Designing a nanobody against a pterin-binding domain-containing protein

The target is a pterin-binding domain-containing protein, or possibly one domain of it: MVTKALFVRLEAKPGKEQEVEDFLMGGLPLVEQEPATIAWFGLKIAPSVYGIFDAFPDDAGRKAHLSGKVAEALMAKAPELFAHSPEIMNIDVLAAKLPS

The starting nanobody, numbered sequentially along its chain rather than by an antibody scheme: QVQLVESGGGSVQAGGSLRLSCAASGRPVYAYEIAWFRQAPGKERENVAVIRAFSANTYYAESVKGRFTISRDNAKNTVYLQMNSLKPEDTAVYYCAAGELSNYPSLRPEDYEYWGQGTQVTVSS

Every structure and every verdict on binding here comes from computation, not from experiment.

1. What happens if the starting nanobody takes P28K and I34T in CDR1, along with S55Y in CDR2? The combination is predicted to weaken binding greatly. Before the edits, the binder's P28 rests against target S67, its S55 makes a backbone hydrogen bond to target S85, and its I34 has no lasting contact with the target. Afterwards, the complex cannot be modelled with confidence. Lysine gives up proline's rigidity, threonine may disturb the nanobody's own packing, and tyrosine needs much more room than serine, but the trial cannot separate these possibilities. The starting design remains the current lead.

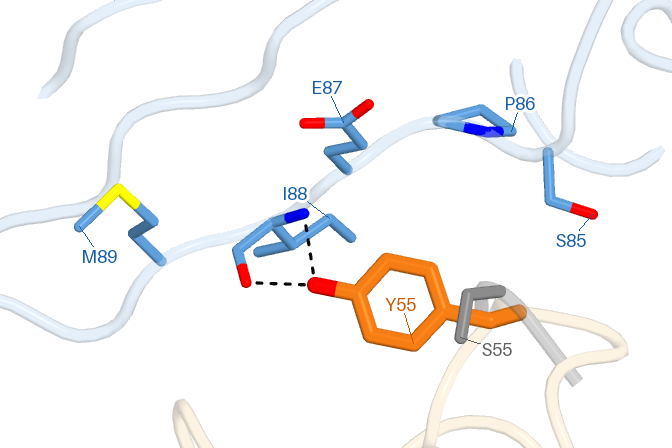
S55Y is shown near target residues S85 to M89, with the old side chain in gray, the new one in orange and the target's residues in blue. The close-ups each come from a single predicted structure, whose polar contacts are dashed; the text goes by what most predictions agree on, which may be fewer bonds.

2. Does a larger aromatic ring in CDR1, through Y32W, make a difference? Predicted binding is essentially unchanged. Neither tyrosine nor tryptophan at this position touches the target consistently. Elsewhere, the binder's R27 comes to lie against target K63 and its F54 against target A71, but these additions bring no clear benefit. The edit is not kept.

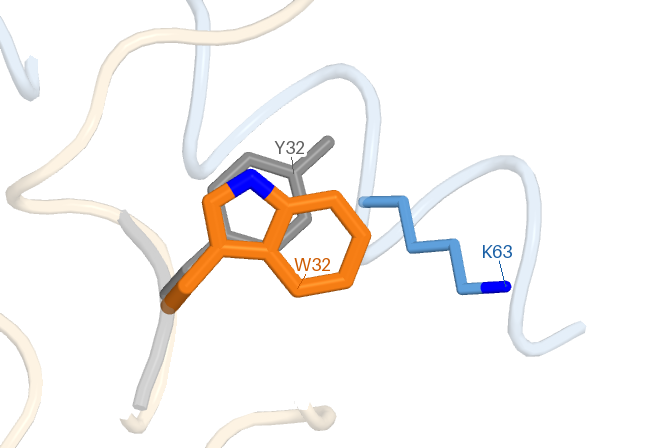
Y32W is shown with target K63.

3. What about F54I, which exchanges an aromatic side chain in CDR2 for a branched aliphatic one? This edit is predicted to strengthen binding. The binder's phenylalanine sits against target L66, M75 and I88, a hydrophobic patch where helix meets strand, and isoleucine touches the very same residues. The contacts alone therefore do not explain the gain. A reasonable inference is that the compact isoleucine fits the patch more comfortably than a broad, flat ring. The design with F54I becomes the current lead.

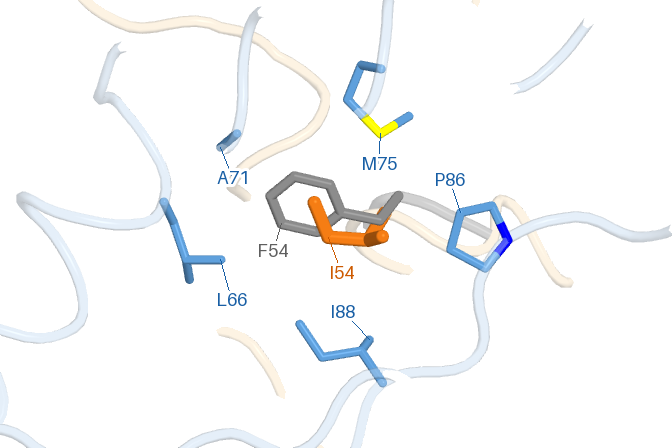
F54I is shown among target L66, A71, M75, P86 and I88.

4. How does CDR3 respond to G99R, E100W and P105L together? The model predicts that they strengthen binding. The binder's E100 lies against target K63 and forms a salt bridge with it, but also sits close to the like charge of target D59. W100 gives up the salt bridge, escapes that repulsion and packs against target R62, K63 and L66. Arginine and lysine have long hydrocarbon stems, which can make a good surface for an indole ring. Binder positions 99 and 105 have no persistent target contact before or after, while the binder's I54 trades target L66 for P86. The tryptophan offers the most visible explanation, but replacing a glycine and a proline could also reshape the loop, so the credit belongs to the group. All three edits enter the current lead.

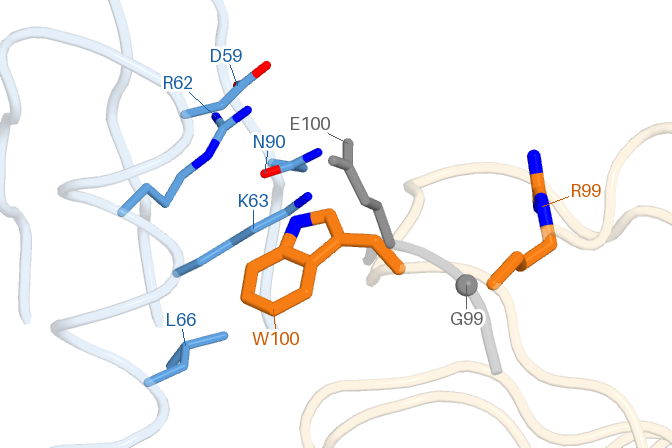
E100W and G99R are shown with target D59, R62, K63, L66 and N90.

5. What does a polar side chain do in CDR3, when the edit is L101Q? It is predicted to weaken binding. The binder's L101 packs against I88 and N90 on a target strand and makes a backbone hydrogen bond to N90. Glutamine preserves all of this and also reaches target L66, although the binder's A31 loses its own contact with L66. The likely cost is chemical: an amide placed among leucine and isoleucine side chains gives up water without finding good polar partners. Touching more of the target need not mean fitting it better. L101 stays.

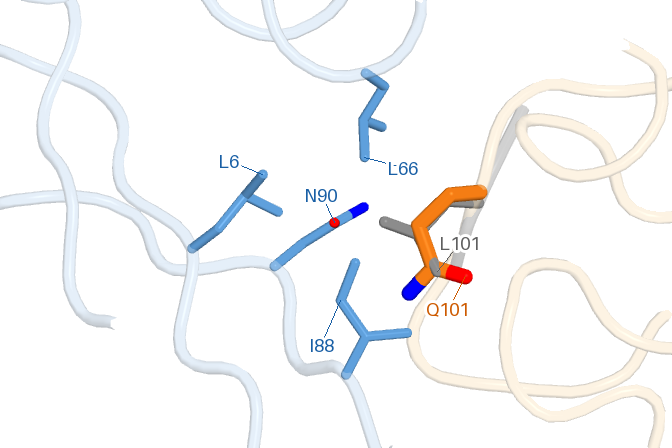
L101Q is shown with target L6, L66, I88 and N90.

6. What follows from A56E, which puts a negative charge in CDR2? Binding is predicted to weaken sharply. Neither the alanine nor the glutamate makes a stable contact with the target, so direct contacts do not account for the loss. The larger, charged side chain might disturb the loop that presents the binder's I54 and S55, though that is only an inference. The current lead keeps A56.

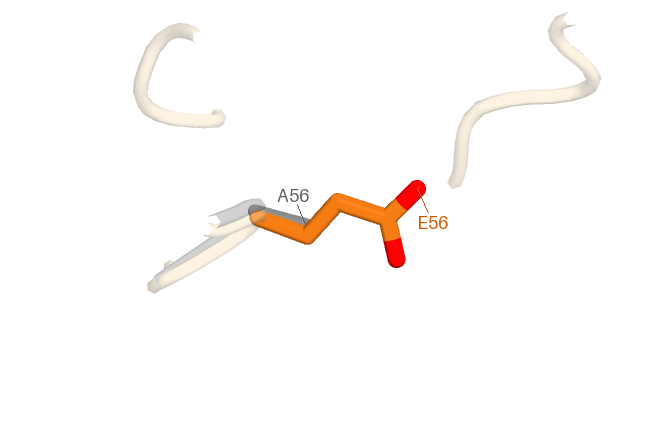
A56E is shown with no target residue close enough to be drawn.

7. Suppose each CDR changes at once, through P28L, I54M and N103S: what then? This set is predicted to weaken binding by a wide margin. In the current lead, the binder's P28 touches target S67, and its I54 nestles against target M75, P86 and I88. Its N103 lies along target M89 and N90 and hydrogen bonds to the backbone of N90. The edited design has no reliable placement on the target. Leucine and methionine are more flexible than the residues they replace, and serine may be too short to do asparagine's job, but none can be singled out. All three edits are dropped.

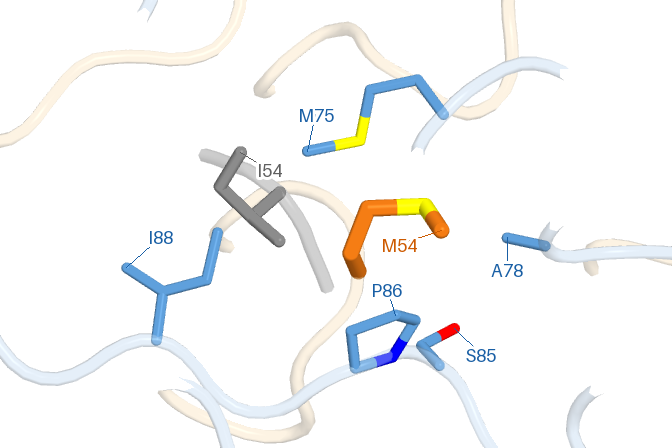
I54M is shown near target M75, A78, S85, P86 and I88.

8. How does the design fare with N57S, a swap between small polar residues in CDR2? The prediction is that it weakens binding severely. The binder's N57 has no regular contact with the target, yet with serine in its place the model no longer settles on a convincing complex. No lost contact explains this. Asparagine often supports turns through its backbone preferences and local hydrogen bonds, so it may help to hold CDR2 in shape. N57 is retained.

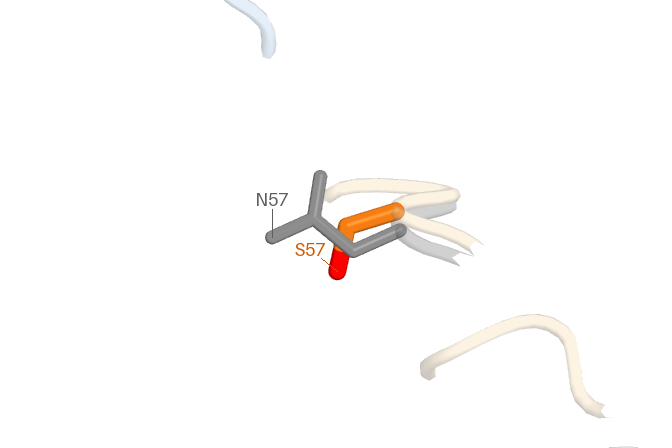
N57S is shown without target residues, since none lies near enough to draw.

9. What comes of A31W in CDR1, combined with W100Q and N103Y in CDR3? Together they are predicted to weaken binding greatly. Beforehand, the binder's A31 touches target L66, its W100 covers target R62, K63 and L66, and its N103 meets target M89 and N90, with a hydrogen bond to the N90 backbone. Afterwards, the binding arrangement is too uncertain to read. The edits remove a broad ring from one contact and introduce bulky rings where smaller residues sat, so lost packing and crowding are both plausible. The current lead stands.

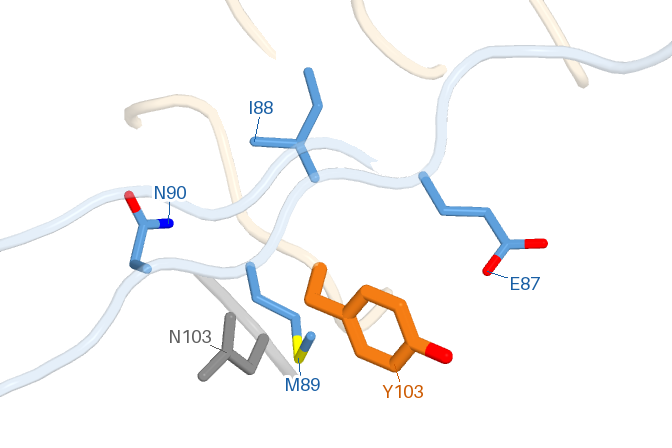
N103Y is shown beside target E87, I88, M89 and N90.

10. Where do R27Y and Y32L in CDR1, with Y104F in CDR3, take the design? They are predicted to strengthen binding. The binder's R27 has a hydrogen bond to target S67, whereas Y27 packs against both K63 and S67 and hydrogen bonds to the backbone of K63. Tyrosine seems well suited to this helix surface, offering a ring to lie against it and a hydroxyl for its backbone, with no positive charge beside the lysine. The binder's Y30 also gains packing on target A71 and a hydrogen bond to the backbone of target E72, while its A31 and W100 lose touch with target L66. Binder positions 32 and 104 make no sustained target contact in either form. This trial alone cannot apportion the gain, and all three edits pass into the current lead.

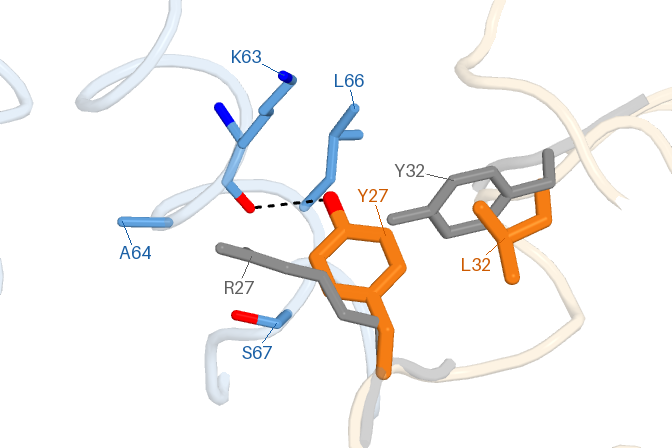
R27Y and Y32L are shown with target K63, A64, L66 and S67.

11. Does S55N in CDR2 change the picture? It is predicted to leave binding about the same. Asparagine keeps the backbone hydrogen bond that the binder's serine makes to target S85, and adds a hydrogen bond to target E87. A new bond at an exposed site often does little more than replace one to water, which may be why it brings no evident reward here. The current lead keeps S55.

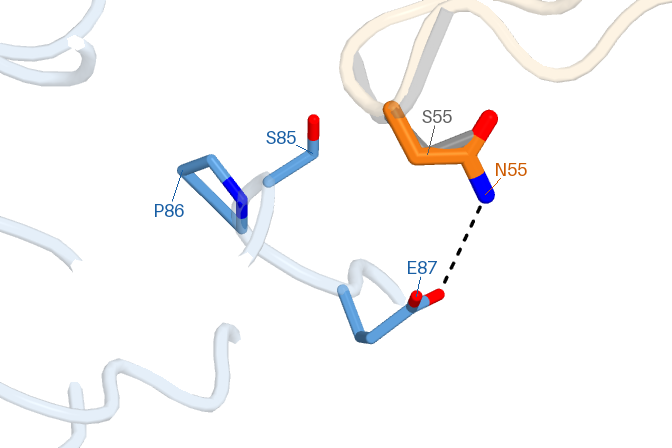
S55N is shown next to target S85, P86 and E87.

12. What is the effect of Y30V in CDR1? A large weakening of binding is predicted. The binder's Y30 lies against target A71, E72 and M75 and hydrogen bonds to the backbones of target L66 and E72. Valine retains only the contact with M75. It is hydrophobic, but it is short and has no polar group on its side chain, so it apparently cannot replace either the reach or the hydrogen bonding of tyrosine. The edit is set aside.

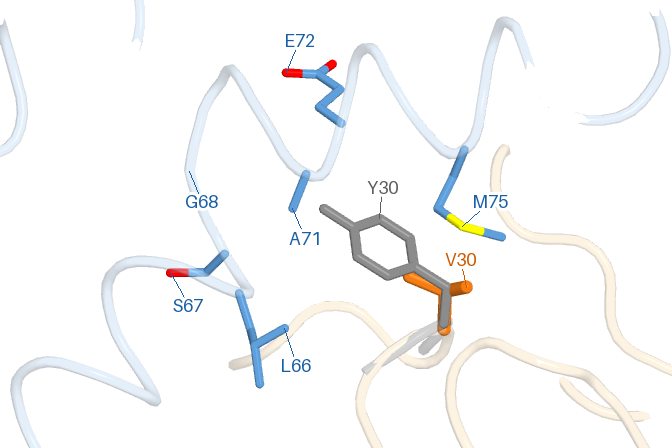
Y30V is shown with target L66, S67, G68, A71, E72 and M75.

13. And if the same position takes a long, charged side chain, through Y30R? This is also predicted to weaken binding greatly. Arginine has length and hydrogen bond donors, and might seem a natural partner for target E72. But the binder's Y30 bonds to that residue's backbone while packing against target A71 and M75, and with arginine no dependable complex emerges. Taken with the valine result, this suggests that the site favors a flat ring with a polar tip. Y30 remains.

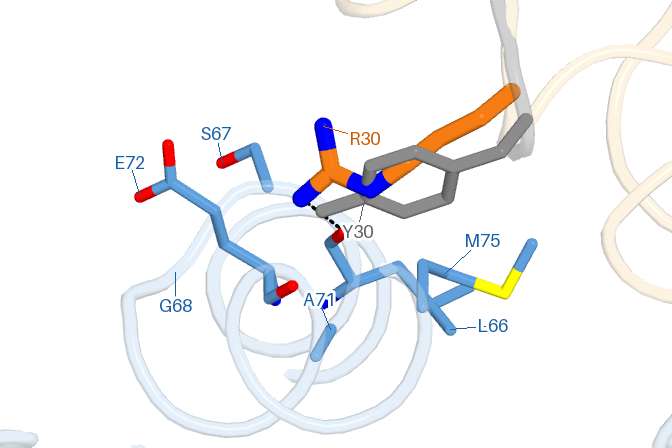
Y30R is shown near target L66, S67, G68, A71, E72 and M75.

14. Are isomers interchangeable in CDR2, as I54L would test? The swap is predicted to weaken binding. Leucine still touches target M75 and I88, but lacks the contact that the binder's isoleucine makes with target P86. The two side chains have the same atoms and differ in where they branch. Since isoleucine also outperforms phenylalanine here, the patch appears to favor its particular shape, branched close to the backbone, over hydrophobicity alone. The current lead keeps I54.

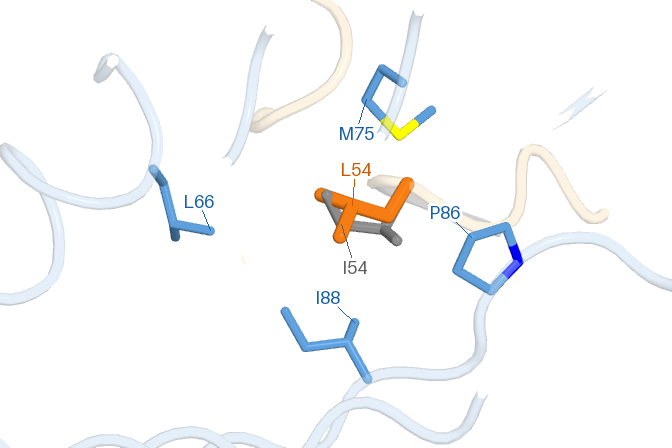
I54L is shown among target L66, M75, P86 and I88.

15. What do Y27R in CDR1, I54A in CDR2 and S102T in CDR3 do as a set? They are predicted to weaken binding drastically. In the current lead, the binder's Y27 engages target K63 and S67, its I54 covers target M75, P86 and I88, and its S102 only grazes target N90. With the edits, the model cannot say with confidence where the nanobody sits. Losing the tyrosine ring and cutting isoleucine down to a methyl group could each remove useful packing, but their shares are unknown. None of the edits is adopted.

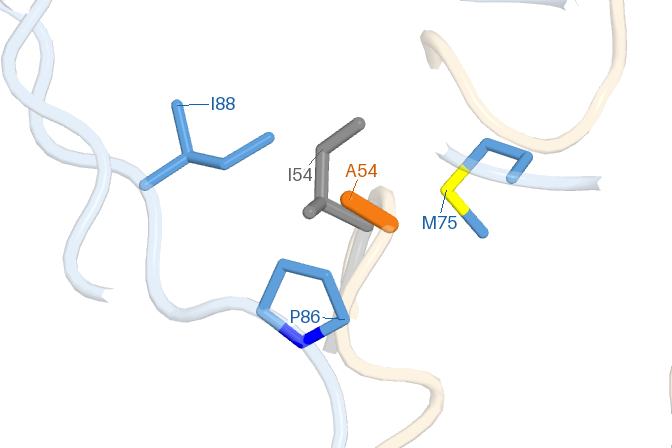
I54A is shown with target M75, P86 and I88.

16. What does Y27R do alone? By itself, it is predicted to weaken binding greatly. The binder's Y27 packs against target K63 and S67 and bonds to the K63 backbone, whereas arginine merely brushes S67. The effect spreads to the binder's Y30, which loses its packing on target A71 and its hydrogen bonds to the backbones of target L66 and E72. The binder's A31 and L101 pick up contact with L66, evidently without making up the difference. This reversal isolates the value of Y27 in the current lead and suggests that it helps to seat Y30. The tyrosine stays.

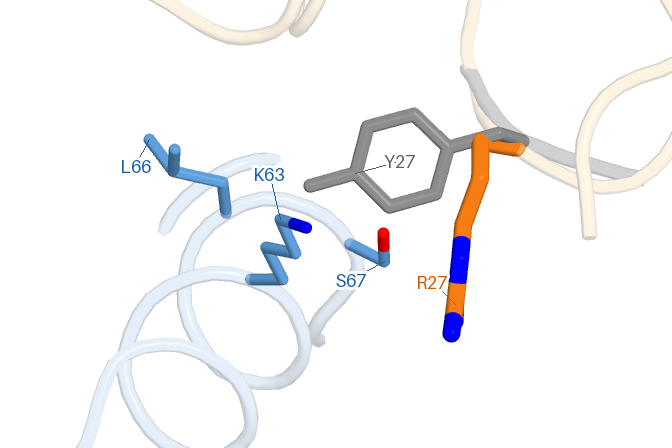
Y27R is shown with target K63, L66 and S67.

17. How do Y30F in CDR1, S55P in CDR2 and S102N in CDR3 play out? Predicted binding weakens steeply. Before the edits, the binder's Y30 bonds to the backbones of target L66 and E72, its S55 makes a backbone hydrogen bond to target S85, and its S102 scarcely meets target N90. The variant yields no trustworthy arrangement from which to read new contacts. Phenylalanine lacks tyrosine's hydroxyl, and proline restricts the backbone and has no amide hydrogen to donate. Either could matter, as could the larger residue at 102, so this trial does not isolate the hydroxyl's worth. The current lead is unchanged.

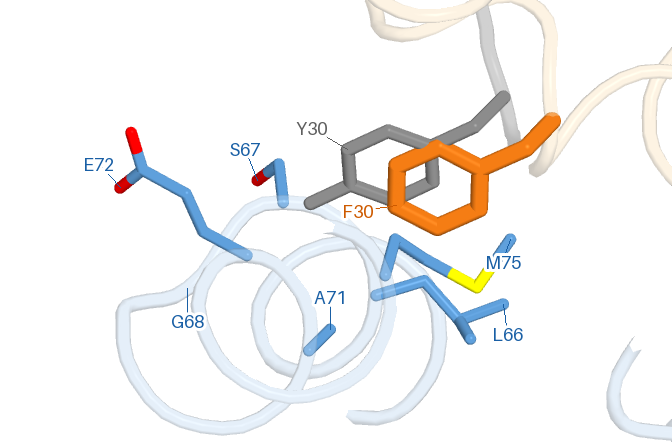
Y30F is shown near target L66, S67, G68, A71, E72 and M75.

18. What results from I54L and S55T in CDR2, joined by L101W in CDR3? The three are predicted to weaken binding substantially. The binder's I54 and L101 both rest on target I88 in the current lead, while its S55 and L101 make backbone hydrogen bonds to target S85 and N90, respectively. After the edits, the modelled binding position is uncertain. I54L is already unfavorable alone, and the further loss may reflect crowding by tryptophan, threonine's extra branch or the combination. These edits are not carried forward.

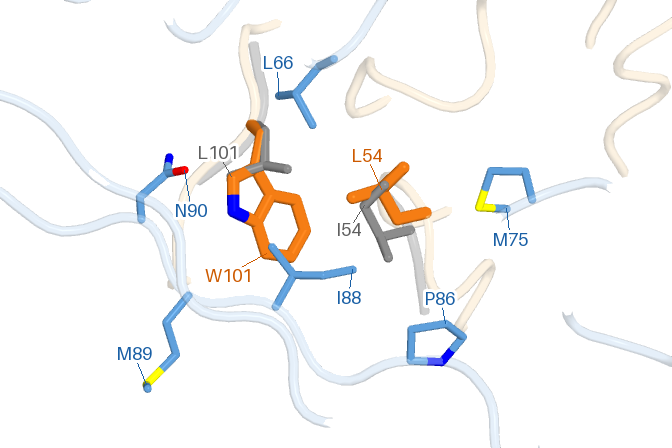
L101W and I54L are shown with target L66, M75, P86, I88, M89 and N90.

The best design overall is the one from trial 10, which carries R27Y, Y32L, F54I, G99R, E100W, Y104F and P105L. Its interface is modelled with confidence, and it is predicted to bind far more strongly than the starting nanobody.

Its sequence is: QVQLVESGGGSVQAGGSLRLSCAASGYPVYALEIAWFRQAPGKERENVAVIRAISANTYYAESVKGRFTISRDNAKNTVYLQMNSLKPEDTAVYYCAARWLSNFLSLRPEDYEYWGQGTQVTVSS

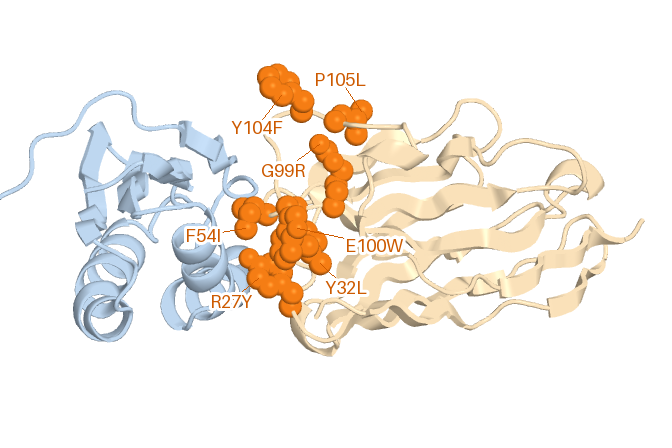
The whole final complex is shown with the target in pale blue, the binder in pale orange and the side chains that differ from the start as orange spheres.

So what does this target want from a binder? Along its helical surface, from K63 to M75, the predictions favor tyrosines at binder positions 27 and 30, each combining ring packing with hydrogen bonding to the target's backbone. Arginine is a poor substitute at either position, as is valine at 30. Nearby, the binder's P28 rests on target S67 and its W100 on target K63, although neither is tested by a single edit.

On the hydrophobic patch of target M75, P86 and I88, the predictions favor isoleucine at binder position 54 over leucine or phenylalanine. At binder position 101, against target I88 and N90, they prefer nonpolar leucine to glutamine. Hydrogen bonds complete the modelled interface: serine or asparagine at binder position 55 supports the backbone bond to target S85, while the binder's L101 and N103 both bond to target N90.

Finally, the predictions favor leaving the binder's A56 and N57 alone, since glutamate at 56 and serine at 57 are each costly even though the original residues have no steady hold on the target. Throughout, the shape and chemistry of a side chain appear to matter more than simply adding contacts.